# Nanobody side chains against IS1400 transposase B

The target is IS1400 transposase B from Pseudomonadota, possibly a single domain of it: MPEALNQSWSIDFMHDALVCGRRFRTFNVVDDFNREALAIEIDLNIPAQRVVRVLDRIVANRGYPLKMRMDNGPELISQALAQWAETMV

The starting nanobody, numbered sequentially rather than by an antibody scheme, is: QVQLQESGGGLVQPGGSLRLSCAASGSISDVNVIGWYRQTPGNQRELVATISDLGVTRYADSLKGRFTISRENAENTVYLQMNSLKPEDTAIYYCKYYEVDYNSRAYNYWGQGTQVTVSS

The predicted pose of the binder on its target:
Amino acid sequence: MPEALNQSWSIDFMHDALVCGRRFRTFNVVDDFNREALAIEIDLNIPAQRVVRVLDRIVANRGYPLKMRMDNGPELISQALAQWAETMV
Amino acid sequence: QVQLQESGGGLVQPGGSLRLSCAASGSISDVNVIGWYRQTPGNQRELVATISDLGVTRYADSLKGRFTISRENAENTVYLQMNSLKPEDTAIYYCKYYEVDYNSRAYNYWGQGTQVTVSS
């Protein structure tokens, strides 16, 4: 359990649909200490380039967390993020 | 495919300075991170510094203040300015390039390494 800000971030992907039936995805980054939303991204598709770009911008403002967790992420995006995290450690 | 060309290593006295360069060429993704790692015999490679395509930097805690990473985006070249060098900084310095492409595939490339020796 994190004891302070910027110790642990959680990354969640979700799926939903518009009234017209078009499906969309959301991508959320949350600080686990206070459940603050660091980013909320909504689009028809959220590729790994977008994920890495969002994380890079959060880090620019807040610095790096001690760890990151991803729940419900697609396999390719989860792999790309893991490799991004390895590069930044 | 990405190619990395490292330069700038060598022999320097304690307290001296060196500037390492890493030029990335080939099929470069817009979303990438380039960094420097170093390795001494018998040890794992350790982070020195990284910089993203947006200019966001990270430094190993023990090296912050002595080393500065910078980037020339027009040429995809990254520099590591190393000041106040100590014998403990003697290592092979490797450039690493990480990118993620439009298809959400990540790629990692390592340079061949450049020797930095800090000795009297």

All structures and effects on binding described here are computed predictions, not measurements.

## Val56Arg

The binder's Val56, in CDR2, rests against Asp56, Val59 and Ala60 on a target helix. Does predicted binding rise after Val56Arg?

No, it falls steeply, and the model finds no reliable pose. Although arginine could pair with the target's aspartate, a long, charged chain probably suits the nonpolar Val59 and Ala60 poorly. The starting design remains the running best.

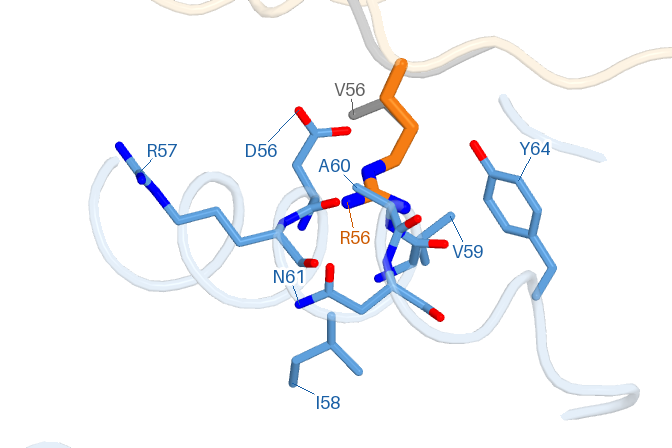
Val56Arg overlaid on the earlier pose near target Asp56, Val59 and Ala60, with the old side chain gray, the new one orange and target residues blue. The close-ups each come from a single predicted structure, whose polar contacts are dashed; the discussion ignores those that don't recur across predictions.

## Leu54Tyr + Asp101Gly + Ser104Leu

In CDR2, Leu54 leans on target Arg53. In CDR3, Asp101 grazes target Gln49, while Ser104 touches target Ala48 and hydrogen-bonds to its backbone. Is modelled binding worse or better with this mutant?

Much worse, most likely. No convincing complex forms. Leucine cannot make a side-chain hydrogen bond and glycine may loosen the loop, but the three effects cannot be separated.

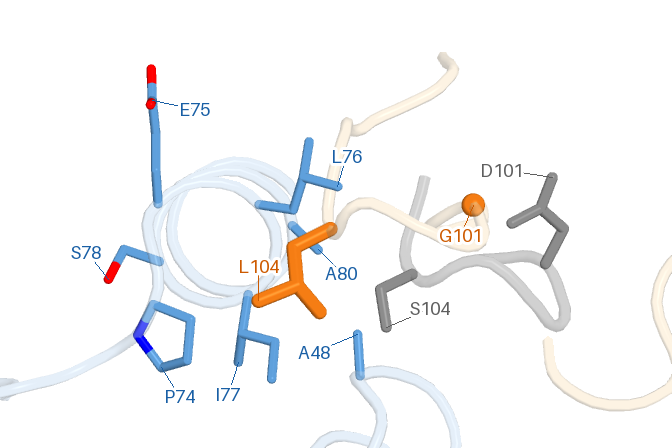
Ser104Leu and Asp101Gly overlaid on the earlier pose near target Ala48, Leu76 and Ile77.

## Val56Phe

Would you expect Val56Phe, replacing the valine that meets target Asp56, Val59 and Ala60, to destabilise the complex?

No, the complex is predicted to be stabilised. Phenylalanine keeps those neighbours and also reaches target Tyr64, so its ring probably covers this largely nonpolar patch more fully.

Nearby contacts rearrange. The binder's Thr50 gains a hydrogen bond to the target's Thr87 backbone as Tyr37 loses one. Binder Ser52 trades its bond to target Asp56 for contact with Met88, binder Leu54 reaches target Asp56, and binder Arg58 leaves Tyr64. This mutant becomes the running best.

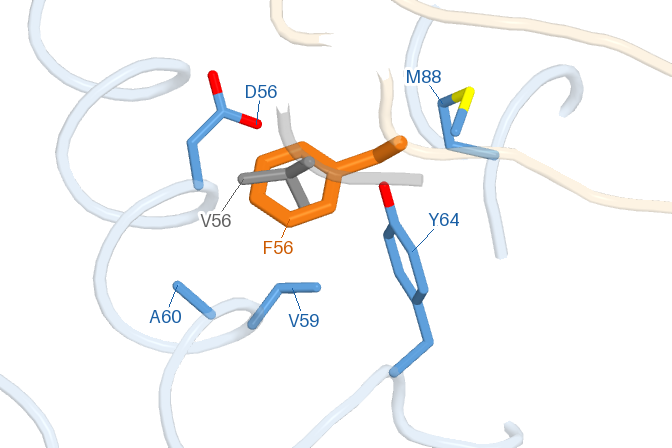
Val56Phe beside target Asp56, Val59, Ala60 and Tyr64.

## Arg58Val + Tyr98Leu + Val100Thr

Arg58, in CDR2, hydrogen-bonds to the backbone of target Glu86 and Val89 and touches Met88 and Val89. In CDR3, Tyr98 bonds to the target's Ala80 backbone and lies against Gln83 and Trp84, while Val100 touches target Gln49 and bonds to it through its own backbone. Does predicted binding rise after these swaps?

No, it drops sharply, leaving no dependable pose. Losing both arginine's hydrogen-bond donors and tyrosine's ring is a plausible cause, though no swap is tested alone.

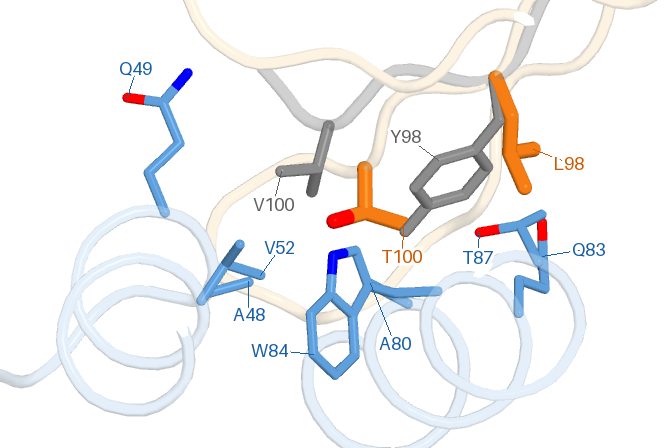
Val100Thr and Tyr98Leu overlaid on the earlier pose near target Gln49, Gln83 and Trp84.

## Val33Ile + Tyr98Trp + Ser104Asp

Val33, in CDR1, touches target Thr87 and Met88. Tyr98 meets target Ala80, Gln83 and Trp84, and Ser104 bonds to the target's Ala48 backbone while touching Ala48 and Leu76. Is modelled binding worse or better with this mutant?

Better, most likely. Ile33 keeps valine's partners. Trp98 still lies against Gln83 and Trp84, but hydrogen-bonds to Gln83 instead of Ala80. Asp104 retains serine's contacts and adds target Ile77. Elsewhere, binder Arg58 gains a bond to the target's Thr87 backbone, and binder Ser52 eases off Met88.

Aspartate may suit the exposed backbone NH groups where the target's helix begins at Ala48, and the larger nonpolar side chains may fit more snugly. No single swap can take the credit, and all three enter the running best.

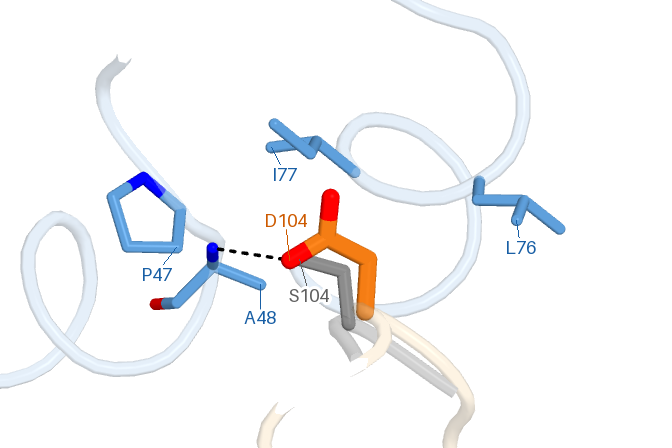
Ser104Asp beside target Pro47, Ala48, Leu76 and Ile77.

## Arg58Ala

The binder's Arg58 now hydrogen-bonds to the backbone of target Glu86 and Thr87 and rests on Met88. Would you expect Arg58Ala to destabilise the complex?

Yes, the complex is predicted to be destabilised. Alanine still touches Met88 but makes neither hydrogen bond. Arginine's value probably lies in reaching the backbone carbonyls at the end of this target helix, so it stays.

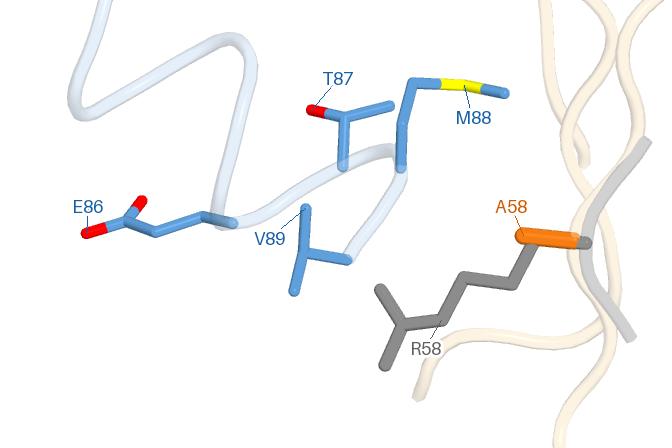
Arg58Ala beside target Glu86, Thr87 and Met88.

## Phe56Val

The binder's Phe56 covers target Asp56, Val59, Ala60 and Tyr64. Does predicted binding rise after Phe56Val?

No, it falls a long way. Valine misses Tyr64, binder Thr50 loses its hold on target Thr87, and binder Arg58 loses its bond to Glu86. New contacts from binder Ser52, Arg58 and Trp98, to target Asp56, Tyr64 and Val52 respectively, do not compensate. The ring apparently helps position its neighbours as well as covering the patch.

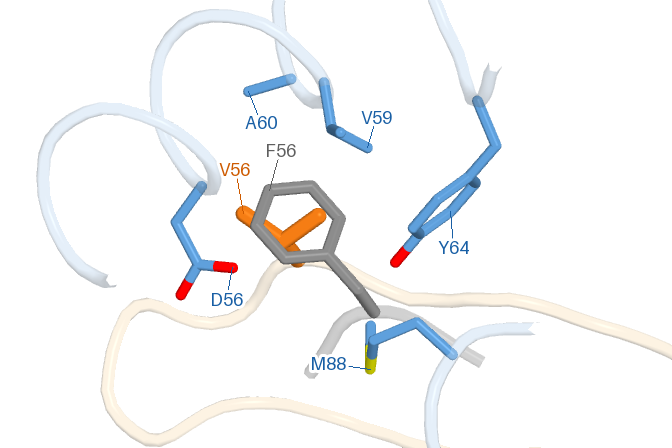
Phe56Val beside target Asp56, Val59, Ala60 and Tyr64.

## Leu54Val

The binder's Leu54 lies against target Arg53 and Asp56. Is modelled binding worse or better with Leu54Val?

Most likely neither. Valine keeps only the Asp56 contact, and the binder's Asp53 moves close to that like-charged target residue. Neither change has a clear effect, suggesting some room for a smaller nonpolar side chain. The running best keeps leucine.

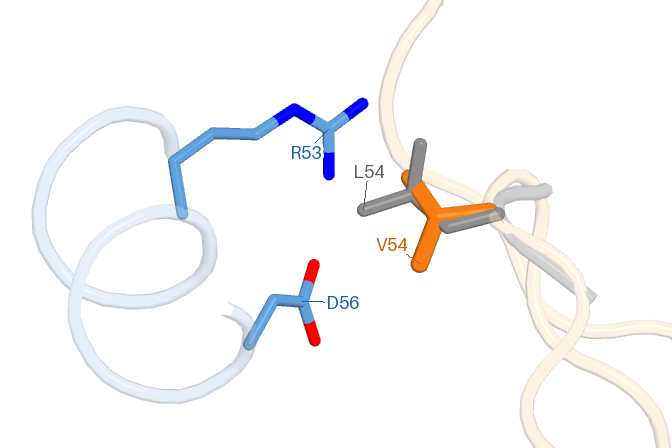
Leu54Val beside target Arg53 and Asp56.

## Asp53Tyr + Phe56Val + Asn103Asp

The binder's Asp53, in CDR2, forms a salt bridge with target Arg53. Phe56 covers the target patch around Val59, and Asn103, in CDR3, brushes target Leu76. Would you expect this mutant to destabilise the complex?

Yes, the complex is predicted to be greatly destabilised. Tyr53 only skims target Asp56, Val56 shifts to target Val59, Ala60, Tyr64 and Met88, and Asp103 remains peripheral. Binder Asp30 takes over the salt bridge, but hydrogen bonds from binder Ser29 and Thr50 disappear. Phe56Val is very costly alone, so the other swaps are hard to judge.

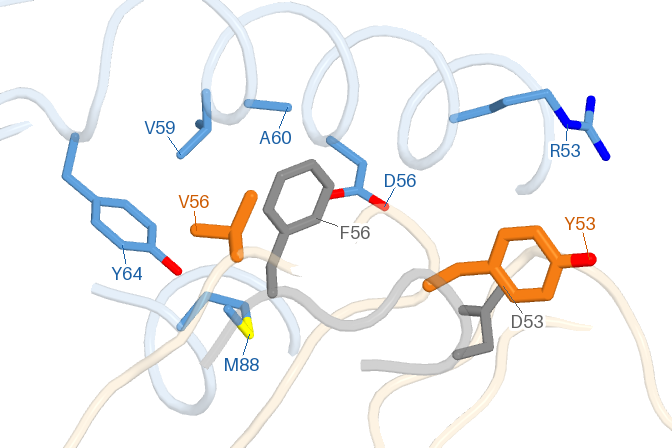
Phe56Val and Asp53Tyr beside target Arg53, Asp56, Val59 and Tyr64.

## Asp53Arg + Phe56Tyr + Ala106Gly

Binder Asp53 pairs with target Arg53, Phe56 reaches across to target Tyr64, and Ala106, in CDR3, sits against target Ala80. Does predicted binding rise after these swaps?

No, it plunges, and the pose becomes uncertain. Facing the target's arginine with another arginine probably turns attraction into repulsion. The added hydroxyl at 56 and the lost methyl at 106 may also contribute.

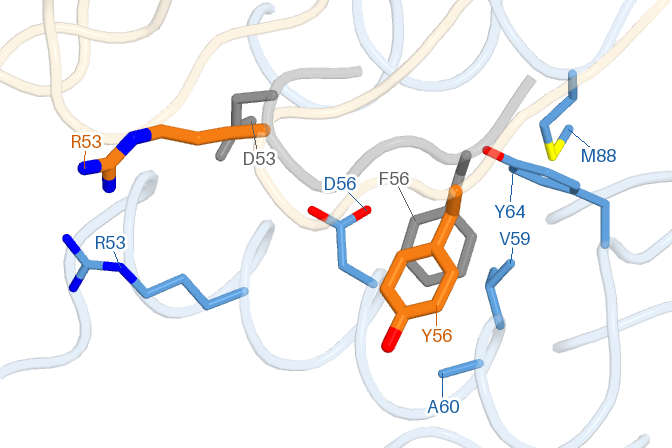
Phe56Tyr and Asp53Arg beside target Arg53, Asp56, Val59 and Tyr64.

## Asp53Tyr + Arg105Thr + Asn108Arg

Binder Asp53 supplies the salt bridge to target Arg53. In CDR3, Arg105 leans on target Leu76 and Asn108 hydrogen-bonds to target Gln83. Is modelled binding worse or better with this mutant?

Far worse, most likely, with no trustworthy pose. Tyrosine cannot replace aspartate's charge, although disturbing the two CDR3 contacts could matter just as much.

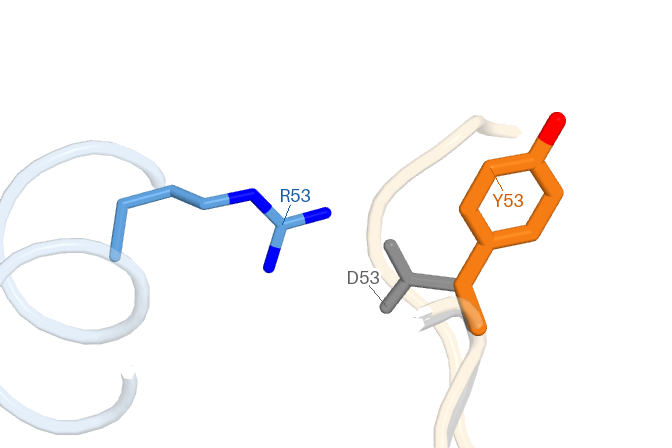
Asp53Tyr overlaid on the earlier pose near target Arg53.

## Ser52Trp

The binder's Ser52, in CDR2, makes only glancing contact with target Met88. Would you expect Ser52Trp to destabilise the complex?

Yes, the complex is predicted to be severely destabilised, and no credible pose emerges. A residue with little contact need not have space around it, and tryptophan is probably too bulky here.

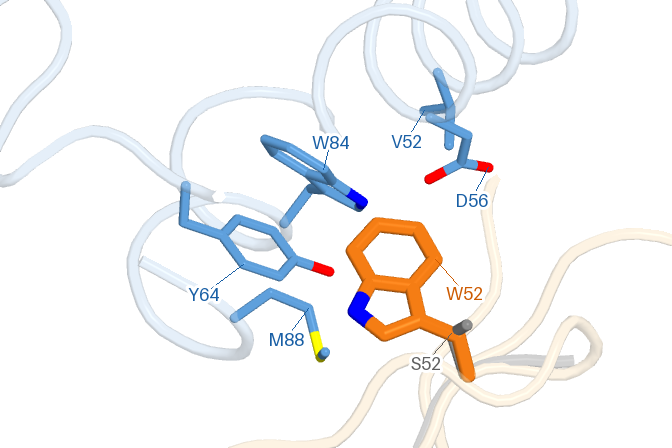
Ser52Trp overlaid on the earlier pose near target Val52, Asp56, Trp84 and Met88.

## Thr50Trp

The binder's Thr50, in CDR2, touches target Thr87 and hydrogen-bonds to its backbone. Does predicted binding rise after Thr50Trp?

No, it falls heavily. Tryptophan reaches target Val59 and Met88 and bonds to the Met88 backbone, but the pose shifts. Binder Leu54 leaves target Asp56, Phe56 leaves Val59, and Arg58 loses its bond to Glu86. The large ring seems to win its contacts at its neighbours' expense.

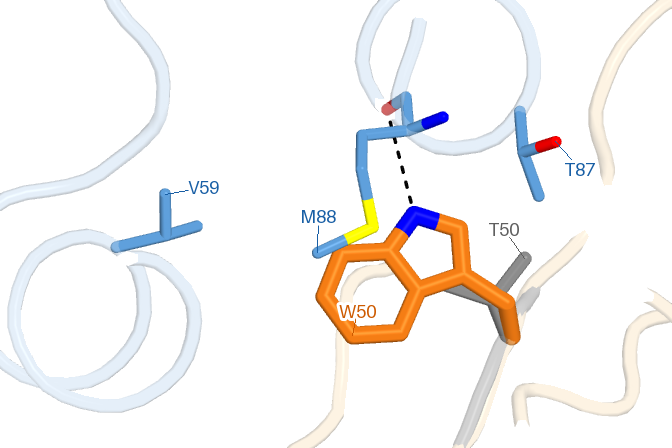
Thr50Trp near target Val59, Thr87 and Met88, with the old binder overlaid on the new pose.

## Leu54Ser + Trp98Phe + Asp104Glu

Leu54 touches target Arg53 and Asp56. Trp98 bonds to target Gln83 and rests against it and Trp84, while Asp104 bonds to the target's Ala48 backbone amid Leu76 and Ile77. Is modelled binding worse or better with this mutant?

Much worse, most likely, as the model cannot settle on a pose. Serine gives up nonpolar surface, phenylalanine lacks a hydrogen-bond donor, and glutamate may overreach. Any of these could be responsible.

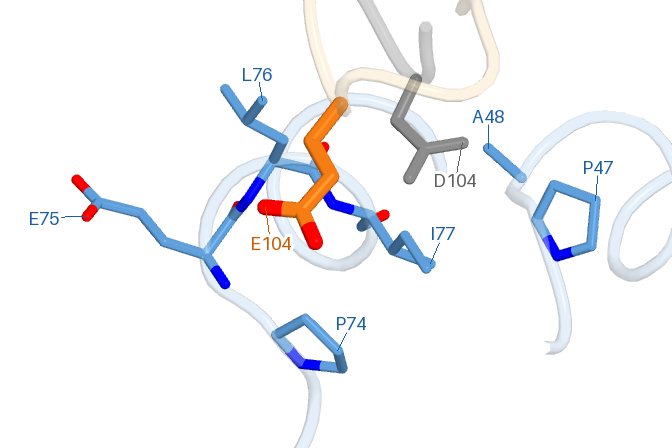
Asp104Glu overlaid on the earlier pose near target Ala48, Leu76 and Ile77.

## Val31Asp + Thr57Trp + Trp98Thr

Val31, in CDR1, rests on target Gln49 and Val52. Thr57, in CDR2, grazes target Tyr64 and Met88, and Trp98 lies over target Gln83 and Trp84. Would you expect this mutant to destabilise the complex?

Yes, the complex is predicted to be strongly destabilised and has no reliable pose. A charge beside target Val52 and a gap where the binder's large ring sat are plausible causes, though the bulk at 57 cannot be excluded.

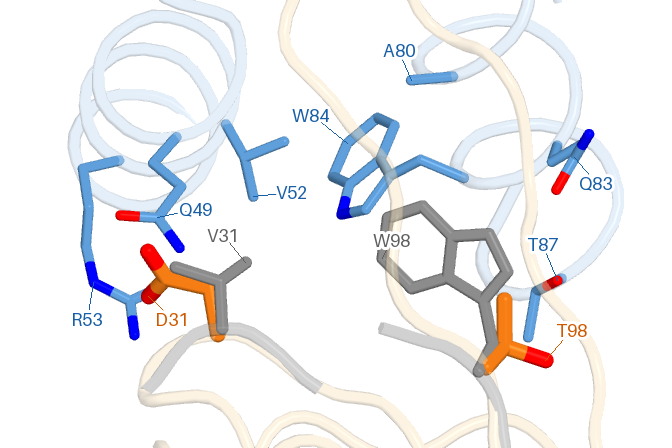
Val31Asp and Trp98Thr overlaid on the earlier pose near target Gln49, Val52, Gln83 and Trp84.

## Asp30Thr + Ile33Leu + Asp101Ser

In CDR1, the backbone of Asp30 hydrogen-bonds to target Arg53, and Ile33 meets target Thr87 and Met88. Asp101 brushes target Gln49. Does predicted binding rise after these swaps?

No, it drops steeply, with no convincing pose. The contacts do not readily explain so large an effect, although the mutant removes two negative charges and changes the branching at 33.

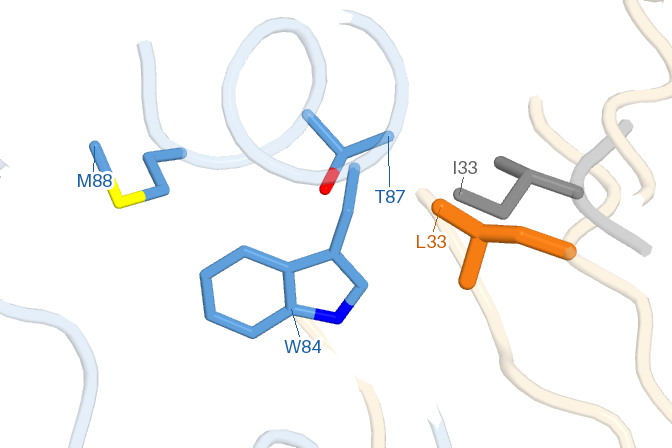
Ile33Leu beside target Trp84, Thr87 and Met88.

## Asp53Asn + Phe56Val + Val100Ile

Binder Asp53 pairs with target Arg53, Phe56 covers the target patch around Val59, and Val100 touches and backbone-bonds to target Gln49. Is modelled binding worse or better with this mutant?

Far worse, most likely. Asn53 finds no steady partner, and Val56 shifts toward target Met88. Ile100 adds target Ala48, Val52 and Ala80, but binder Arg58 loses its backbone partners and Leu54 leaves target Arg53. The lost ring and charge probably outweigh any benefit from isoleucine.

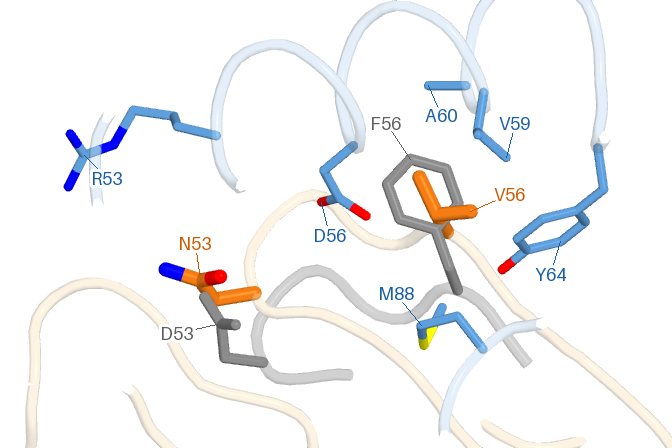
Phe56Val and Asp53Asn beside target Arg53, Asp56, Val59 and Met88.

## What the target wants from a binder

The best design overall carries Val33Ile + Val56Phe + Tyr98Trp + Ser104Asp. It is predicted to bind far better than the start, with moderate confidence in its interface.

Its sequence is: QVQLQESGGGLVQPGGSLRLSCAASGSISDVNIIGWYRQTPGNQRELVATISDLGFTRYADSLKGRFTISRENAENTVYLQMNSLKPEDTAIYYCKYWEVDYNDRAYNYWGQGTQVTVSS

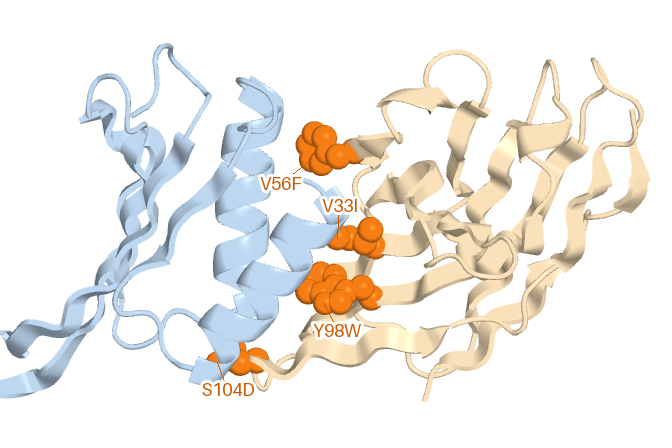
The whole final complex, with the target pale blue, the binder pale orange and side chains that differ from the start as orange spheres.

The predictions most clearly favor phenylalanine at binder position 56, over target Val59, Ala60 and Tyr64, and arginine at 58, reaching the target's Glu86 and Thr87 backbone. They also favor small residues at 50 and 52, while 54 accepts leucine or valine.

On the less certain evidence of combined swaps, they favor aspartate at 53 opposite target Arg53, a hydrogen-bonding aromatic at 98 against target Gln83 and Trp84, and a short hydrogen-bond acceptor at 104 by the target's Ala48 backbone. Branched nonpolar residues at 31 and 33 meet target Val52 and Met88 respectively.

The predictions argue against valine or arginine at 56, alanine at 58, tryptophan at 50 or 52 and, more tentatively, any loss of the negative charge at 53.